Q: What surface of the target does the binder cover?

A: The target is a YprB ribonuclease H-like domain-containing protein. The 65-residue minibinder covers a patch of helices and loops that mixes phenylalanines with acidic and basic side chains. Every structure and binding effect here is computed rather than measured.

Q: The target sequence is: MLHPVVFDIETQFIFQEVKNDIKKLKVSVVGTYDYGTDQYICYEESQLPKLFEKFEHAGELIGFNSNKFDLPVLAPYYVGDITQFRSFDIMQEVEKMLGHRISLDDLAKATLGTKKSGHGLDAIDWYRKGEMEKLKKYCLMDVKITKEIYDYGKKYGRLFYMSPYGKREIVVKFKRDIAPPAAVSLSLPF

The starting binder is: SEEEEKRLKALAEELSPELERQLKADPENKKVISLASKLKKAYDEGDIEGLAVEIQKVMVYIYLK

Predicted complex (target, then binder):
Amino acid sequence: MLHPVVFDIETQFIFQEVKNDIKKLKVSVVGTYDYGTDQYICYEESQLPKLFEKFEHAGELIGFNSNKFDLPVLAPYYVGDITQFRSFDIMQEVEKMLGHRISLDDLAKATLGTKKSGHGLDAIDWYRKGEMEKLKKYCLMDVKITKEIYDYGKKYGRLFYMSPYGKREIVVKFKRDIAPPAAVSLSLPF
Amino acid sequence: SEEEEKRLKALAEELSPELERQLKADPENKKVISLASKLKKAYDEGDIEGLAVEIQKVMVYIYLK
């Protein structure tokens, strides 16, 4: 049985610096959690061949907005067709149920009672200053939160977020007997 | 520049349908209402600097976590 892999990327640039071309953002690090090994590993840009070897042996990839963001940013680095990977995007599944997007932090606060520290802009600044230990720790914390959201949704069939009108439930179907076909969108959202 | 204005207007036109889709699904989404309104205003007024700023905000909303 092939096991899922949770992943999250950080980038070297902001959108404005690359004239909003997502494929030019470049990877700084990629954090992973492998259900098969129960290990967290963080890969630097130079180690992406090892990351892709892990992806090629994964039962599916689990991420948060990964179909629209992480996989498109990774695509220039991969020799093969990145759309061949089975991909489960938690933000995409939540958006299908709500009709609008919810941040990972909002889900984590309401569902798990945890607070994220730092922001994506902090990660870019750490990369530029060479503070790789902080960058990797931040990236793996997001991977851990993503994994815990997935585990919660799979176990309980629901997630939560805080609306202006109070805490709201999101019914989710993460509990599956057969992995869905891989689906990766490389288009802009329109 | 004229080239940059053309690029930014084209990008705004590519982003607008996604904002419209989200408003159709949740008409009371204040964040999306604000993004869409400000993007359209900058586009209509030919405010190139303002358009670049509003495009960046929309890109962050759509692509970041």

Call the best design so far the parent. Which way does the binder mutation Ser16→Pro shift affinity?

A: Downward; affinity likely drops. Ser16 has no steady target contact, but it sits in helix 1, which proline may distort. The variant has no reliable modelled position on the target.

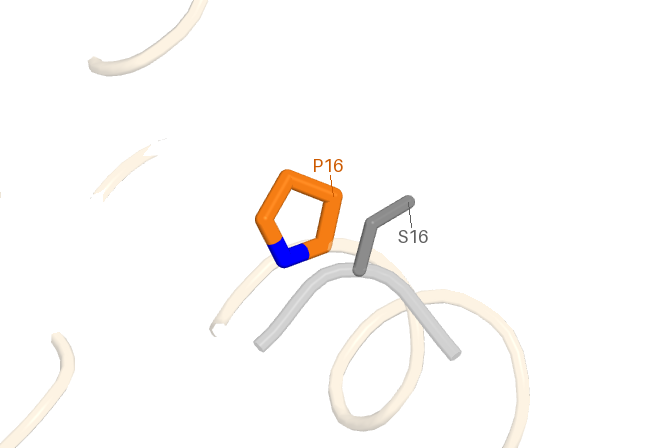
Ser16→Pro, with the old side chain gray and the new one orange; target residues, blue in close-ups, are too distant to appear. Dashes in these pictures mark polar contacts in a single prediction; the description keeps to bonds found in a majority of the models.

Q: Should I expect Lys65→His to boost binding?

A: No, expect a steep decline. The binder's terminal Lys65 forms salt bridges with target Asp8 and Asp70, rests against Phe64, and hydrogen-bonds with the backbones of Phe64 and Leu104. Histidine is shorter and mostly neutral, which may explain why no dependable complex emerges.

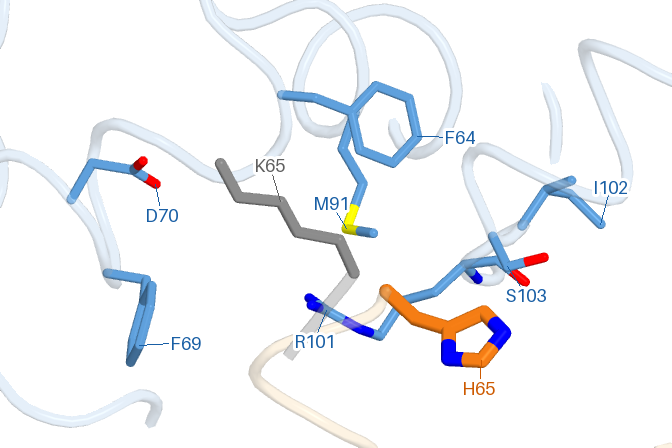
Lys65→His, with target residues including Phe64, Phe69 and Asp70.

Q: How do Leu15→Ala, Gln22→Leu and Glu28→Ala together change affinity?

A: They probably lower it sharply, and the binder's placement becomes uncertain. Gln22 in helix 1 lies against target Arg101 and hydrogen-bonds to Glu95, a bond leucine's side chain cannot make. Binder Leu15 has no steady contact and Glu28 only grazes target Tyr165, but either mutation could share the blame.

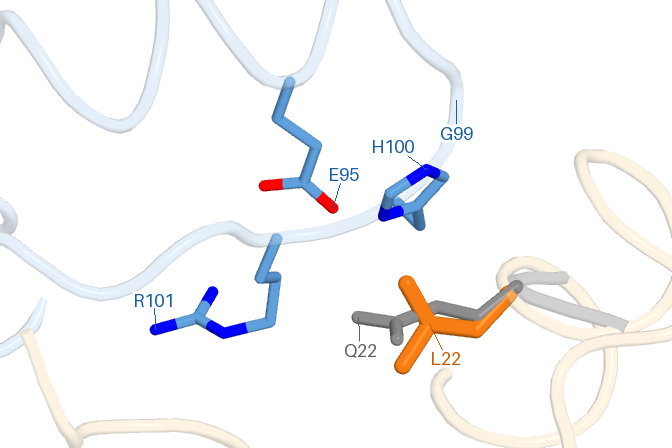
Gln22→Leu, with target Glu95, Gly99, His100 and Arg101.

Q: What is the net effect of giving the parent Leu15→Ala, Gln56→Arg and Tyr61→Asp?

A: A large predicted loss, with no trustworthy bound structure. In helix 3, Gln56 hydrogen-bonds to the backbone of target Gln16, while Tyr61 leans on target Arg101 and bonds to it through its own backbone. Arginine may crowd the first site and aspartate may cover too little of the second, though neither effect is separable from Leu15→Ala.

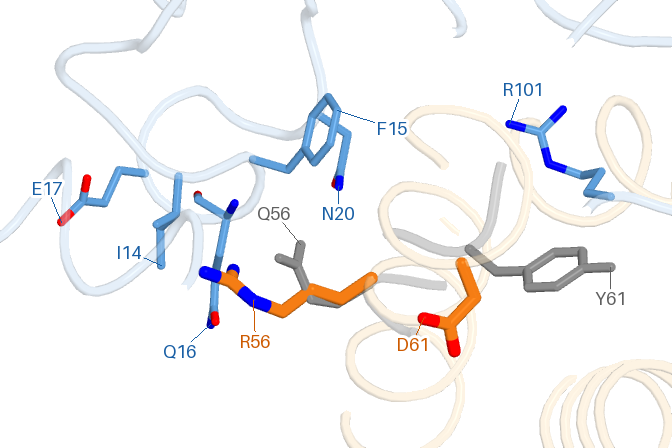
Gln56→Arg and Tyr61→Asp, with target residues including Phe15, Gln16 and Arg101.

Q: Is Tyr61→Glu alone likely to hurt the interaction?

A: Yes, it likely hurts badly. An acid looks a natural partner for target Arg101, yet no convincing complex forms. The tyrosine ring's broad contact with that arginine seems to be worth more than an opposite charge.

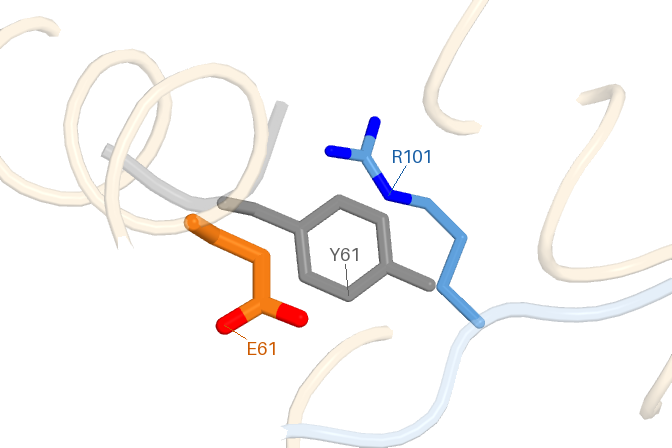
Tyr61→Glu beside target Arg101.

Q: Which way do Arg21→Phe, Gln56→Val and Lys65→Gly move affinity?

A: Downward; it likely plunges, and the binding mode is unclear. The new side chains cannot reproduce the salt bridges from Arg21 to target Glu95 or from Lys65 to target Asp8 and Asp70. The bond from Gln56 to target Gln16 is also at risk.

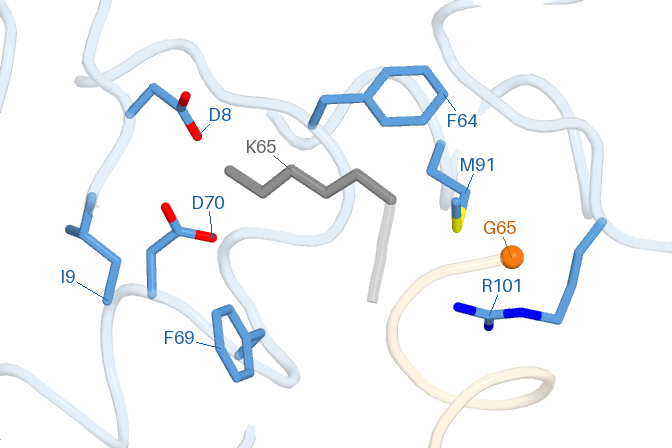
Lys65→Gly, with target residues including Asp8, Phe64 and Asp70.

Q: Should I expect a boost from Ile55→Thr, Tyr61→Met and Ile62→His?

A: No, expect a large decline, with no settled placement. In helix 3, Ile55 only brushes target Asn20, Tyr61 covers target Arg101, and the Ile62 backbone bonds to target Asn65 and Arg101. Losing the ring or disturbing that backbone could each contribute.

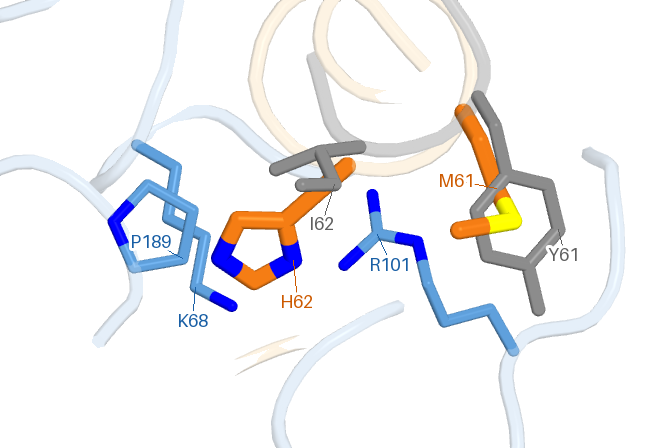
Ile62→His and Tyr61→Met, with target Lys68, Arg101 and Pro189.

Q: How does Glu18→Ile change affinity?

A: It probably lowers it. Glu18 in helix 1 pairs with target Lys68 but also lies near the like-charged Glu95. Isoleucine removes both attraction and repulsion. The lost salt bridge may matter more, although the variant's contacts are uncertain.

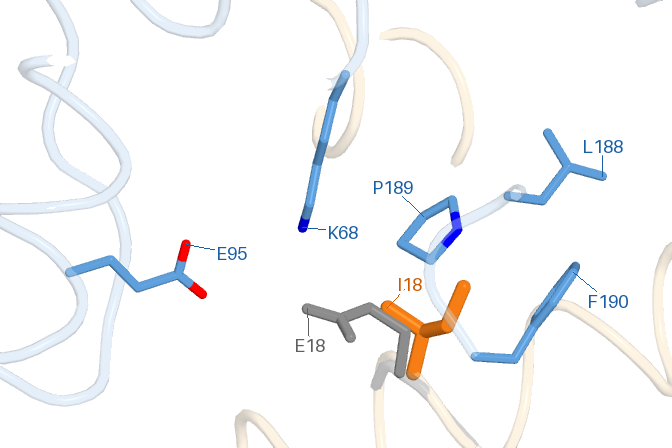
Glu18→Ile, with target residues including Lys68 and Glu95.

Q: What is the net effect of Glu18→Gln, Arg21→Gln and Ile62→Lys?

A: A heavy predicted loss, without a reliable complex. Neutral glutamines give up the salt bridges to target Lys68 and Glu95. Lysine also brings a positive charge to a position whose backbone bonds to target Arg101, so repulsion may add to the cost.

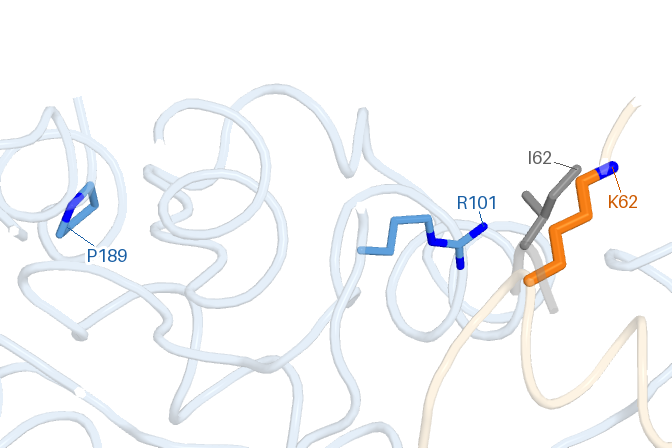
Ile62→Lys, with target Arg101 and Pro189.

Q: Are Glu14→Ala, Met59→Ala and Tyr63→Glu likely to hurt?

A: Yes, likely a great deal, and the binder finds no clear seat. Its Glu14 has no steady contact, but Met59 presses on target Phe15 and Asn20, and Tyr63 nestles against target Phe15, Ile22 and Lys68. A small residue and an acid presumably cover this largely hydrophobic patch poorly.

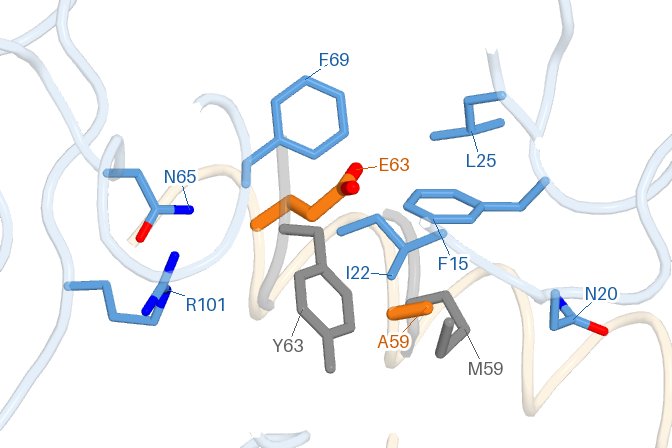
Tyr63→Glu and Met59→Ala, with target residues including Phe15, Asn20 and Ile22.

Q: In which direction do Ile62→Arg, Leu64→Val and Lys65→Gln shift affinity?

A: Downward; a large drop is likely, with no dependable pose. Arginine adds positive charge near target Arg101, valine shortens the side chain touching target Phe15 and Phe69, and glutamine lacks the charge for target Asp8 and Asp70. Any of these could be responsible.

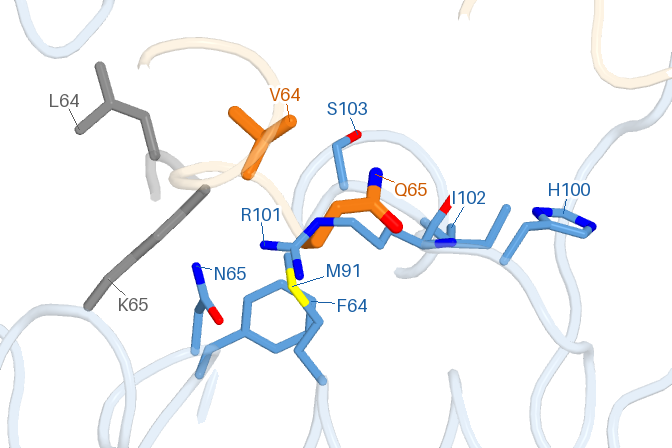
Lys65→Gln and Leu64→Val, with target residues including Phe64, Asn65 and Arg101.

Q: Should I expect Leu15→Val to improve binding?

A: No, expect a decline and an uncertain placement. Contacts do not explain it, since binder Leu15 has no steady target partner. Valine's branched side chain may suit helix 1 less well.

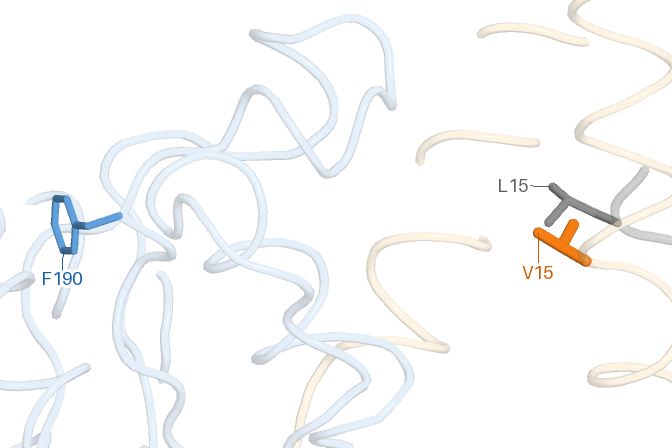
Leu15→Val, with target Phe190.

Q: How does Ala25→Arg change affinity?

A: It probably lowers it. Ala25, at the end of helix 1, sits against target Gly99. A long, charged side chain may not fit so close to that loop, though the modelled complex is too uncertain to show it.

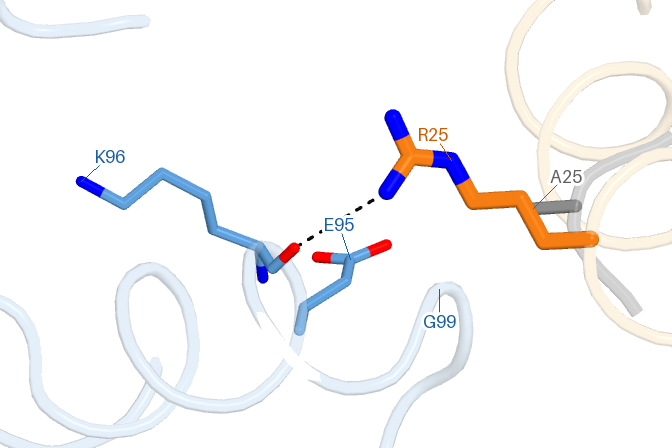
Ala25→Arg, with target Glu95, Lys96 and Gly99.

Q: What is the net effect of Leu15→Pro, Arg21→Leu and Tyr63→Arg?

A: A large expected loss, with no clear binding mode. Proline may kink helix 1, leucine cannot pair with target Glu95, and arginine replaces the ring lying against target Phe15, Ile22 and Lys68 with a positive charge. Their separate costs are unknown.

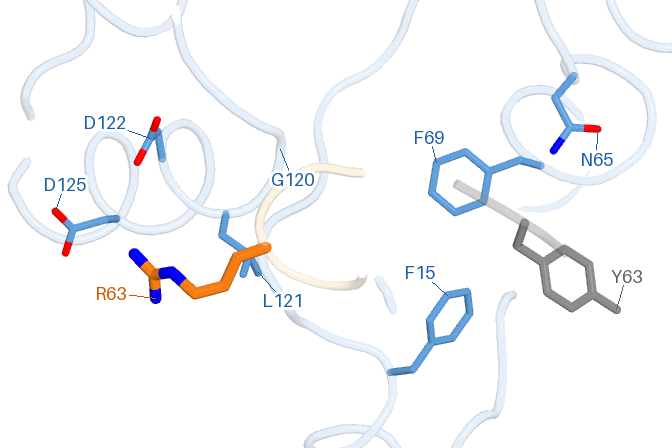
Tyr63→Arg, with target residues including Phe15, Asn65 and Phe69.

Q: Are Ala25→Gly, Glu28→His and Glu49→Pro likely to hurt the interaction?

A: No, they are predicted to help greatly. Where the binder's loop residue Glu28 only grazes target Tyr165, His28 lies against it and forms a hydrogen bond, as suits a polar ring. Gly25 just skims target Gly99 and His100, and position 49 in helix 3 has no steady contact before or after. Binder Val60 also gains contact with target Phe15. His28 is a tempting explanation, but no design isolates it. This variant replaces the starting binder as the parent.

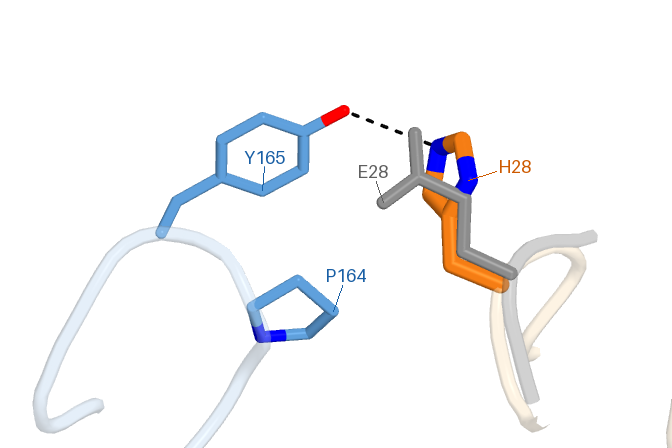
Glu28→His, with target Pro164 and Tyr165.

Q: Which way does Leu64→Gly shift this parent's affinity?

A: Upward; affinity likely rises a long way. In this parent, Leu64 rests against target Phe69. Gly64 instead makes backbone hydrogen bonds to target Asn65 and Arg101. Glycine can adopt backbone angles that leucine disfavors, which may let the binder's tail turn toward those partners. The mutation is carried forward into the new parent.

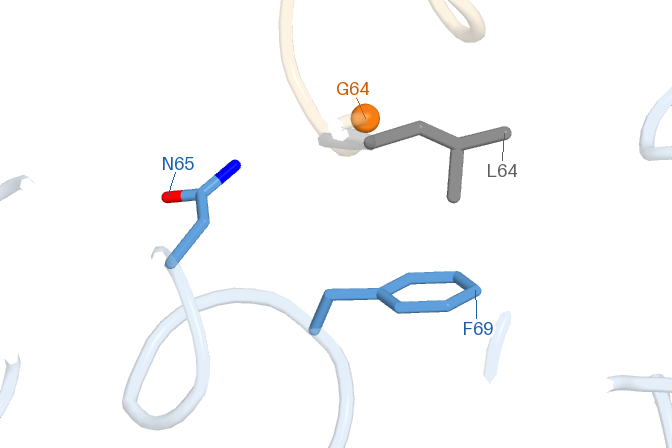
Leu64→Gly, with target Asn65 and Phe69.

Q: Should I expect Ile55→Ser to boost binding?

A: No, expect a decline. The light touch of Ile55 on target Asn20 disappears, and binder Val60 loses target Phe15, although binder Gln56 gains packing against target Gln16. Isoleucine's bulk may help position helix 3.

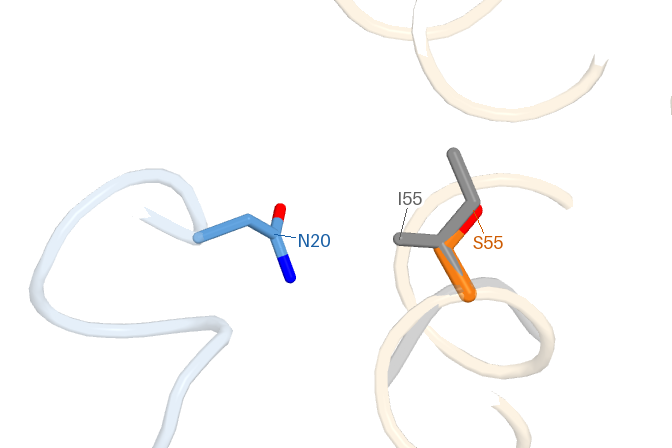
Ile55→Ser, with target Asn20.

Q: How does Arg7→Tyr change affinity?

A: It probably lowers it. Tyrosine at this helix 1 position keeps the hydrogen bonds to target Asn20 and the Lys19 backbone, but no longer lies against Lys19. Binder Val60 again loses target Phe15. The flexible arginine may fit this loop better than a rigid ring.

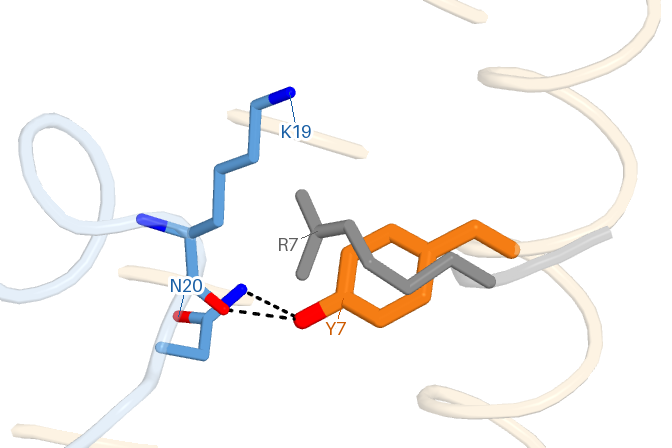
Arg7→Tyr, with target Lys19 and Asn20.

Q: Which design is best overall?

A: The one carrying Ala25→Gly, Glu28→His, Glu49→Pro and Leu64→Gly. It is predicted to bind far better than the start, with a confidently modelled interface.

Its sequence is: SEEEEKRLKALAEELSPELERQLKGDPHNKKVISLASKLKKAYDEGDIPGLAVEIQKVMVYIYGK

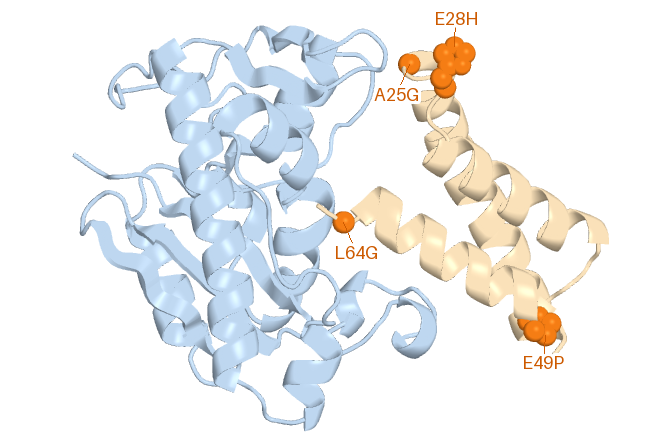
The final complex, with the target pale blue, the binder pale orange and side chains that differ from the start as orange spheres.

Q: What does this target want from a binder?

A: The predictions favor an interface carried mainly by helix 3 and the tail. Binder Gln56 bonds to the backbone of target Phe15 and Gln16, while hydrophobic Met59 and Val60 and aromatic Tyr63 gather around Phe15. Binder Tyr61 supplies a ring for target Arg101. Glycine suits binder position 64, joining the neighboring backbone in bonding to target Asn65 and Arg101, and Lys65 supplies positive charge for target Asp8 and Asp70.

In helix 1, they favor a long, polar Arg7 at target Lys19 and Asn20, with Leu11 alongside, and a hydrogen-bonding Gln22 at target Glu95 and Arg101. The His28 contact and the salt bridges of binder Glu18 and Arg21 are not steady features of the final model, so they are less certain guides.

The predictions argue against an acid at binder position 61, an uncharged residue at 65, arginine at 25 and proline within helix 1. They also favor keeping Glu18, Leu15 and Ile55, even though the last two make little or no contact with the target.